Nanobody Mutations at the Surface of 3-Oxoadipate Enol-Lactonase

The starting design was a nanobody modelled against 3-oxoadipate enol-lactonase from Pseudomonadota. Structures and binding effects alike were computed predictions, not measurements.

Target: MPYLDHAGARLFYTVDGPDGASAIVFSNSLGADHTMWQPQADALAGEYRVVRYDTRGHGRSTFDGKPFDIDTLGRDVLAVLDALEIDTAAFCGLSMGGSTGQWLGIHAPERFSHIVLANTAAKIGGTDGWNTRIATVLRDGMGVMVEPSVQRWFTSGFVARENAAIAPLREVLAALDPQGYAANCAAVRDADFRTTASSITVPVLVIAGSDDPSTTAAEGRALADAIPNARYLELPAAHISSFEQPARFTQALREFLR

Starting nanobody: QVQLQESGGGLVQAGGSLTLSCAVSGLISSIKAMGWFRQAPGKEREFVAAIYAISGYPYYTDSVKGRFTISRDNAKNTVFLQMNSLKPEDTAVYYCAAMLKGVKLRVIRLEAYSYWGQGTQVTVSS

Predicted starting complex, target first:
């Protein structure tokens, strides 16, 4: 089973595609795990070394129950790359994974050829909203989060048409450790790149969802405008645009990585 | 532009422990990884352990796995090698080394390292 120990966590990762191919690492959104990227892994593994991992406290990855911040989430990505002996990779992170990607672009730019920041912002949400979500999951567990999250993640039309395809994502969220979810909420709550994103010199693609209520298209455009070497793409999707618009998202990756 | 100073070597009986330290100064932000290498009399210098500067992820040669631990204290710019369950074959001069960002070689490769300490002697008696 591909696991590594890092900074009090045991991190699950998986690798698909040819060992000698250019690497891309995918970083999951809060409430998800590596499986949210299955459409991209299936499409890209013929030509890329596709690395996926579960964020600490998500999916198959554990943690030691201690607080952490976005620095830790960024160092986790580097630990996965270091364990695989990958010197340089492309990175794609969505939402929380996009905050992680901004940290990586600022603090470890030499490790990345390209950075894709999907459905994210330089500052995600407000302190009060995050603290309410933390209190809710610690009090009530994850079950109460499932349907409100799905309604933010996808447009209502997509939920209606693709309910069977979405079911595994509901199951992943419902099964999350509430302490792991809450610790990651705190890390996202405290991440703020509004004054430092301009130092990212790695080529960046920002992908936003036109209907994203969590990290709006306007916030995504502002992020792209703040980063010197950034391009912007907007997809007809809500928050998890990689799953709602998998063909368009994947094609954008191919074109940007070329 | 990077200076490295080892300390902590000495004489110890088999089964004993030692902690080696490597003080790092100069252009520390240029460092990708820190390594420990050793050279026994009549032998070539060989890889022992490495630690990546940002992630803290460690590598070990097989003969020391489970016995040696590499770690760092970023506040003190110091890298440590904790050596437990020492054996006579661990007797060597131990060198601290720094690998710069931009180097494309594996961390186990001696050629990946541009800066070296003077070495510290570790002697394990039976």
């Amino acid at each position: 089973m591909p696991y590594l120990d890092h900074a009090g966590a045991r991190l699950f990762y998986t690798v698909d595609g040819p060992d000698g191919a250019s690497a891309i690492v995918f970083s999951n959104s809060l409430g998800a795990d590596h499986t949210m990227w299955q459409p991209q892994a299936d499409a890209l593994a013929g030509e890329y070394r596709v690395v996926r991992y579960d964020t600490r406290g998500h999916g198959r990855s554990t943690f030691d129950g201690k607080p952490f911040d976005i620095d830790t989430l960024g160092r986790d990505v580097l630990a996965v790359l270091d364990a695989l002996e990958i010197d340089t990779a492309a990175f794609c992170g969505l939402s929380m994974g996009g905050s992680t990607g901004q940290w990586l672009g600022i603090h470890a730019p030499e490790r990345f050829s390209h950075i894709v920041l999907a459905n994210t912002a330089a500052k995600i949400g407000g302190t009060d909203g995050w603290n309410t979500r933390i209190a809710t999951v610690l009090r009530d567990g994850m079950g109460v989060m499932v349907e409100p999250s799905v309604q933010r993640w996808f447009t209502s039309g997509f939920v209606a048409r693709e309910n069977a395809a979405i079911a595994p994502l509901r199951e992943v969220l419902a099964a999350l450790d509430p302490q792991g979810y809450a610790a990651n909420c705190a890390a996202v709550r405290d991440a703020d790149f509004r004054t430092t994103a301009s130092s990212i010199t790695v080529p960046v693609l920002v992908i936003a969802g036109s209907d994203d209520p969590s990290t709006t298209a306007a916030e995504g455009r502002a992020l792209a405008d703040a980063i010197p070497n950034a391009r912007y793409l907007e997809l007809p999707a809500a928050h998890i645009s990689s799953f709602e618009q998998p063909a368009r998202f994947t094609q954008a990756l191919r074109e940007f990585l070329r | 532009q990077v200076q490295l100073q080892e300390s902590g070597g000495g004489l110890v009986q088999a089964g004993g422990s030692l902690t080696l330290s490597c003080a790092v100064s100069g252009l520390i932000s240029s460092i990708k990884a820190m390594g420990w290498f050793r050279q026994a009399p009549g032998k070539e210098r060989e890889f022992v352990a490495a630690i990546y500067a940002i992630s803290g992820y460690p590598y070990y040669t097989d003969s020391v796995k489970g016995r040696f631990t590499i770690s760092r204290d970023n506040a003190k710019n110091t890298v440590f090698l904790q050596m437990n369950s020492l054996k006579p074959e661990d007797t060597a001069v131990y060198y601290c080394a720094a690998m710069l960002k931009g180097v494309k070689l594996r961390v186990i490769r001696l050629e990946a390292y541009s800066y070296w300490g003077q070495g510290t002697q570790v002697t394990v008696s039976s």

Numbering is sequential along each chain, without an antibody scheme. The nanobody's CDR2 lay against a target helix bearing R75, L78, A79, D82 and A83. Its K32 (CDR1), K104 and R106 (CDR3) formed salt bridges with the target's adjoining acidic loop, at D87 and E85. Each variant was compared with the parent sequence, the best design up to that point.

1. The first variant combined Y52->D and Y57->F in CDR2. Both tyrosines had rested on target D82, and Y57 also on A83. Computed binding went down sharply, and no reliable pose emerged. An aspartate beside D82 could be repelled, although the lost Y57 hydroxyl may also have mattered.

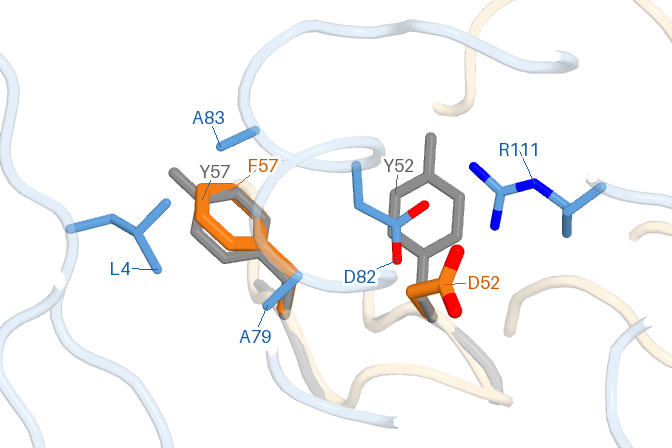
Y52->D and Y57->F on the parent pose near target D82 and A83, with old side chains gray, new ones orange and target residues blue. Only one of the repeated predictions is pictured each time, with dashes for its possible hydrogen bonds; the text counts only contacts that most of the models share.

2. Y57->K was paired with Y59->W. Y57 had covered target D82 and A83, while Y59, also in CDR2, had hydrogen-bonded to their backbone and leaned on D82 and E85. This variant was expected to be a far weaker binder. Its placement was uncertain; lost ring packing and tryptophan's bulk were both possible causes.

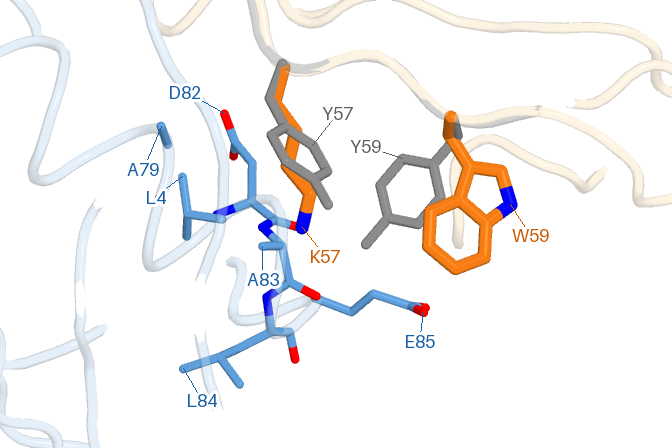
Y57->K and Y59->W on the parent pose, beside target D82, A83 and E85.

3. S55->L (CDR2) accompanied V103->K (CDR3). S55 had hydrogen-bonded to target D82 and, through backbone, to H6, while nestling against L78 and A79; V103 had only grazed D87. Predicted affinity decreased greatly. The nanobody shifted, bringing L55 to target L78, A108 and E110 and breaking I54's contacts with R75 and L78. K103 still only grazed D87, suggesting that leucine did not fit the serine's tight, polar site.

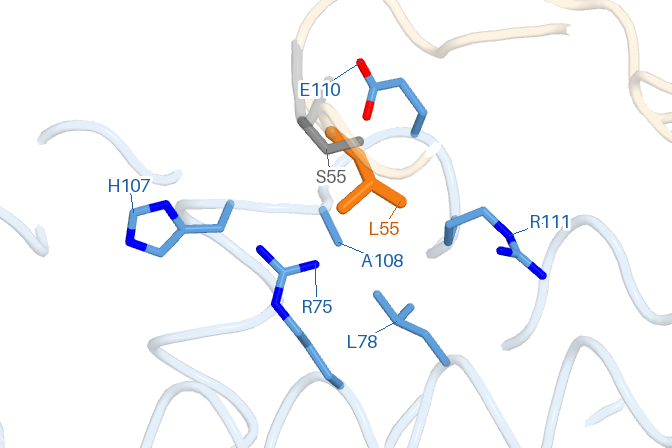
S55->L near target L78, A108 and E110, with the old binder laid onto the new pose.

4. Y57->F was next joined by L100->R in CDR3. Y57 had lain on target D82 and A83, whereas L100 had no lasting contact. The modelled interaction became much weaker, with no trustworthy pose. Both variants containing F57 had fared badly, which hinted at a role for the hydroxyl without isolating it.

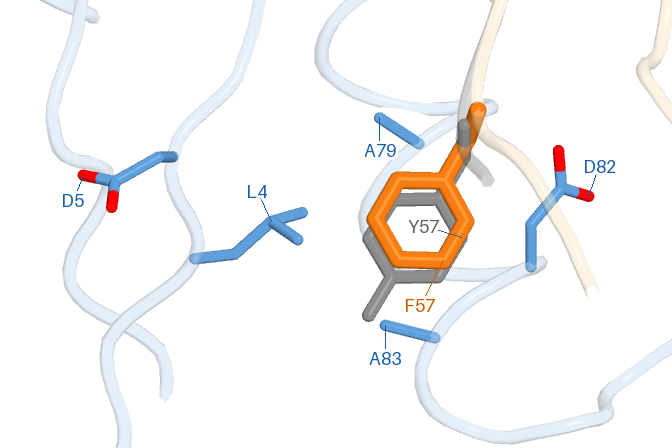
Y57->F beside target L4, A79, D82 and A83.

5. I54->W and S55->N enlarged neighbouring CDR2 residues. I54 had contacted target R75 and L78, with a backbone hydrogen bond to R75, and S55 had bonded to H6 and D82. The pair was predicted to diminish binding severely. No dependable pose remained, perhaps because the larger side chains crowded the helix.

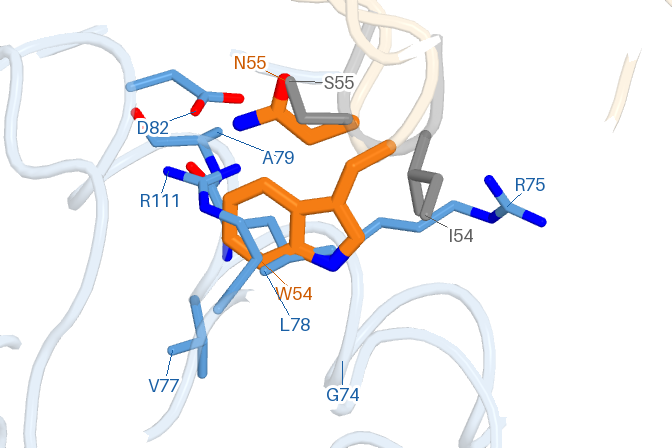
I54->W and S55->N on the parent pose, near target R75, L78 and D82.

6. M99->K altered a CDR3 residue without steady target contact. Predicted affinity was essentially unchanged, and the parent sequence was retained. K99 likewise found no partner, which probably explained the indifference, although nanobody K32 now lay near the like-charged target R111.

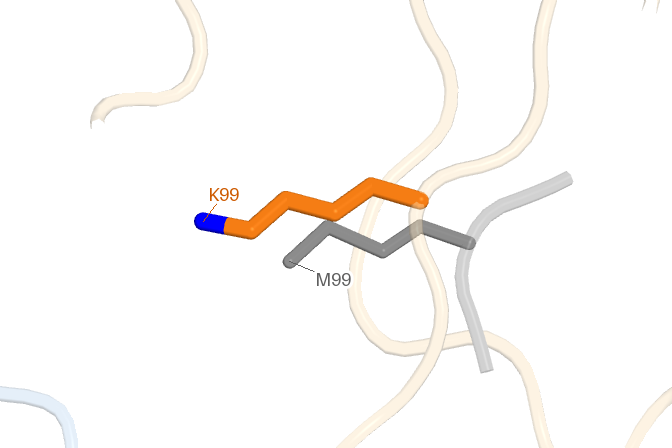
M99->K, with no target residue close enough to be drawn.

7. Y59->K replaced the tyrosine that had bonded to the backbone of target D82 and A83 and lain against E85. Computed binding went up, and this variant became the parent sequence. K59 kept the A83 hydrogen bond, packed against that residue and added a salt bridge to E85. A flexible, positive side chain apparently suited this acidic edge.

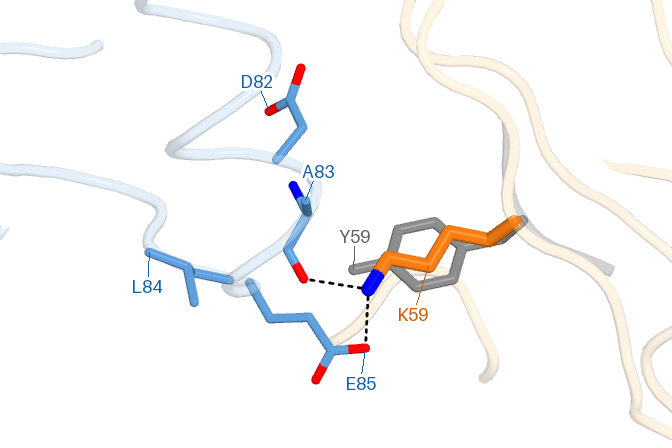
Y59->K beside target D82, A83 and E85.

8. Y57->P removed a ring that, in the new parent sequence, spanned target L4, A79, D82 and A83. Predicted affinity decreased steeply, and the nanobody could not be placed with confidence. Proline could hardly cover the same surface and may also have distorted CDR2.

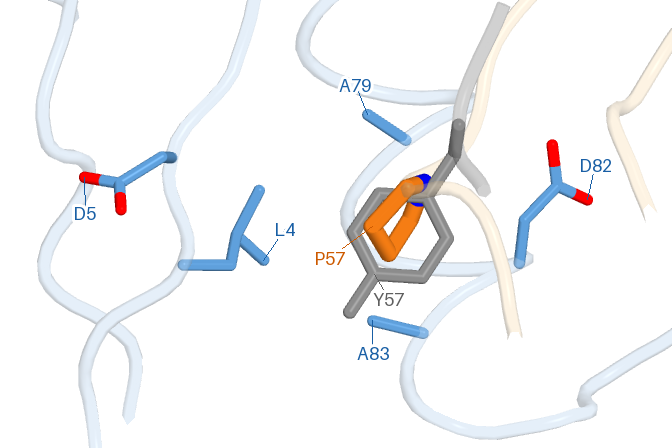
Y57->P on the parent pose, facing target L4, A79, D82 and A83.

9. Y52->F was combined with I54->S. Y52 had rested on target D82, and I54 on L78 and A108, with its backbone bonded to R75. The modelled interaction stayed about as strong, so neither mutation was kept. F52 contacted target D82 and E85, and S54 hydrogen-bonded to D82 and R111. Nanobody V107 gained a backbone bond to E85, but K101 lost its salt bridge to target E110. These gains and losses may have cancelled.

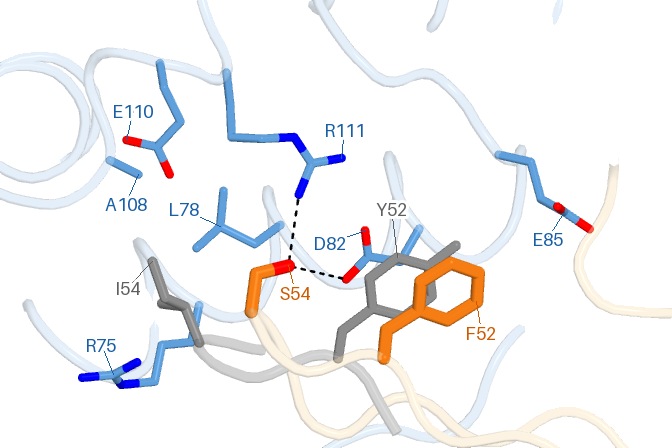
Y52->F and I54->S among target L78, D82, E85 and R111.

10. Y52->F was then paired with V103->I, at positions that had respectively pressed on target D82 and brushed D87. Computed binding held level, and the parent sequence stood. Both contacts persisted, and nanobody V107 again bonded to E85. The Y52 hydroxyl therefore seemed dispensable.

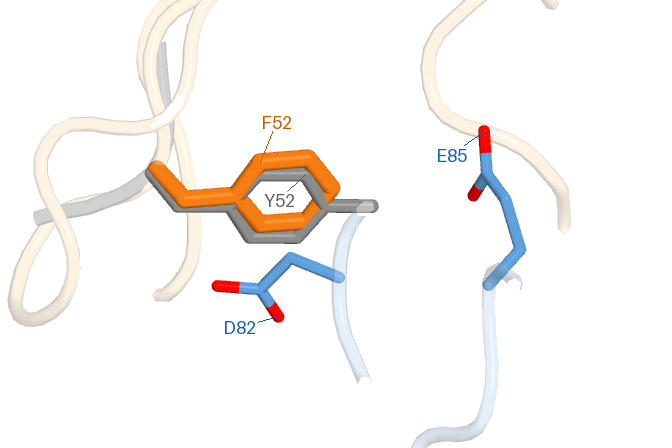
Y52->F beside target D82 and E85.

11. I54->S came with the reversion K59->Y. I54 had touched target R75, L78 and A108, and K59 had engaged A83 and E85. The result was expected to be a much weaker binder and lacked a credible pose. Since it amounted to the starting design plus S54, the serine's earlier tolerance probably depended on K59, F52 or both.

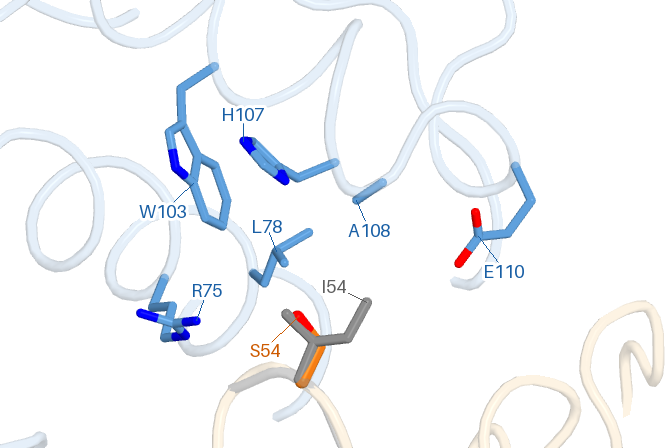
I54->S on the parent pose, near target R75, L78 and A108.

12. I54->Y and K101->E changed the residue lying on target L78 and A108 and the CDR3 lysine paired with target E110. The modelled interaction weakened drastically, leaving no convincing pose. Tyrosine may have been too large, glutamate may have repelled E110, or both.

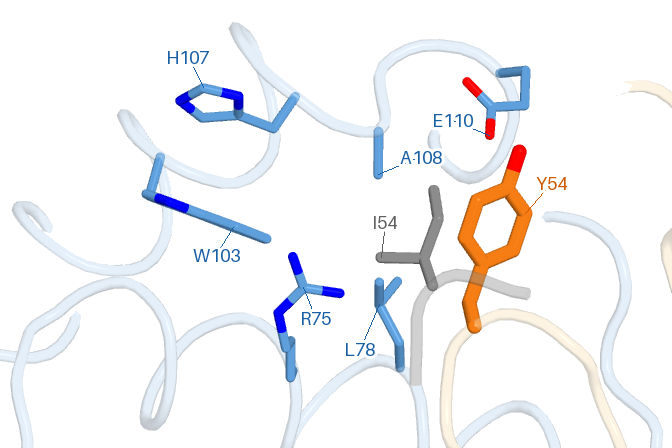
I54->Y near target L78, W103 and A108.

13. K101->L and I108->A both fell in CDR3. K101 had formed a salt bridge with target E110, while I108 had no persistent contact. Together they were predicted to boost binding, and both were carried forward. L101 only skimmed E110, and A108 of the nanobody remained out of contact. The salt bridge was apparently expendable, but the contacts did not explain the gain.

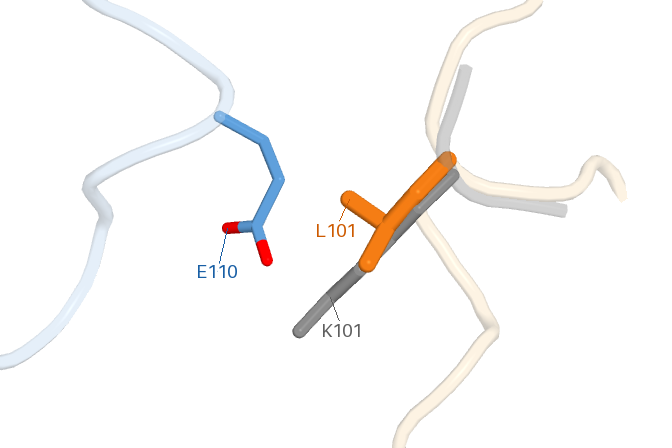
K101->L beside target E110.

14. K59->L replaced the lysine that bonded to the target's A83 backbone and paired with E85. Computed binding went down, and the lysine was retained. L59 made no stable contact, consistent with a site that favored a long side chain with a polar tip.

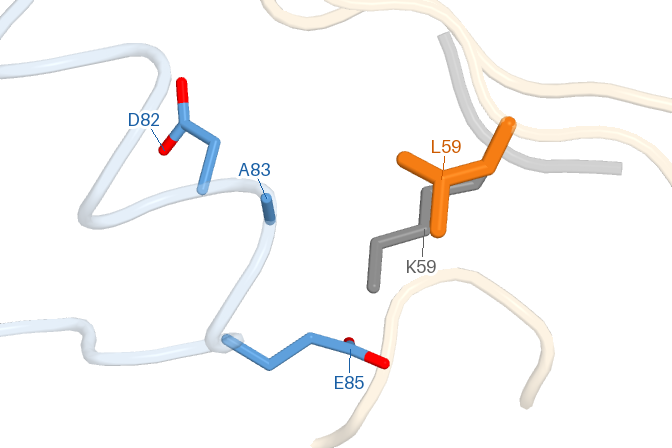
K59->L near target D82, A83 and E85.

15. Y52->W and P58->T were made in CDR2, where Y52 had leaned on target D82 and P58 had no sustained contact. Predicted affinity increased, and both mutations were kept. W52 hydrogen-bonded to D82 and packed against D82 and E85, and nanobody V107 gained packing against E85. The indole offered a plausible explanation, although T58, still out of contact, could have helped by changing the loop's shape.

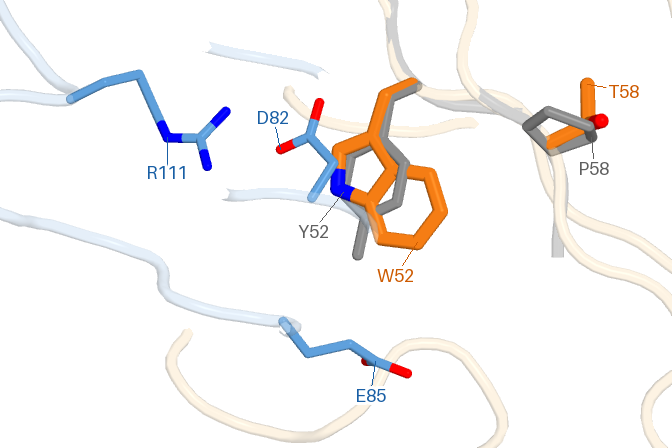
Y52->W and P58->T near target D82, E85 and R111.

The best design carried Y52->W, P58->T, Y59->K, K101->L and I108->A. It had a confidently modelled interface and was expected to be a far stronger binder than the starting design.

Final nanobody: QVQLQESGGGLVQAGGSLTLSCAVSGLISSIKAMGWFRQAPGKEREFVAAIWAISGYTKYTDSVKGRFTISRDNAKNTVFLQMNSLKPEDTAVYYCAAMLLGVKLRVARLEAYSYWGQGTQVTVSS

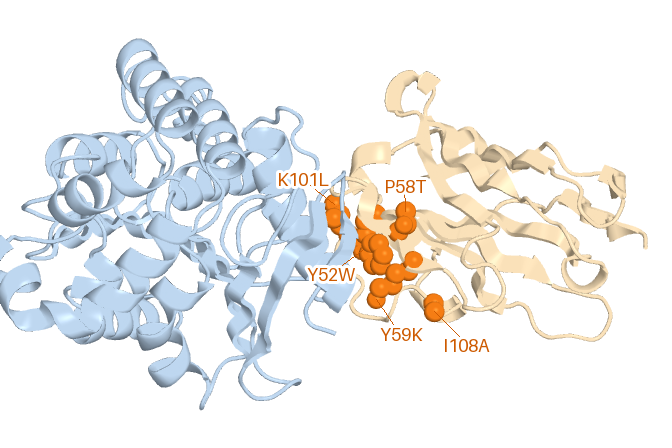
The final complex, with the target pale blue, the nanobody pale orange and side chains differing from the start as orange spheres.

Overall, the predictions favored a close CDR2 fit around target D82, flanked by positive charges facing E85 and D87. On the nanobody, this meant an aromatic residue at 52, with tryptophan in the best design; isoleucine at 54 against target L78 and A108; a small hydrogen-bonding serine at 55; and tyrosine at 57 over target L4, A79 and A83. Lysine at 59 had the clearest support, outperforming tyrosine and leucine in single mutations. K32, K104 and R106 supplied further salt bridges but were never varied, while position 101 did not require a charge.

The predictions argued against proline at 57 and leucine at 59. On the less direct evidence of paired mutations, they also disfavored other replacements of Y57, larger side chains at 54 or 55, and acidic residues facing target D82 or E110.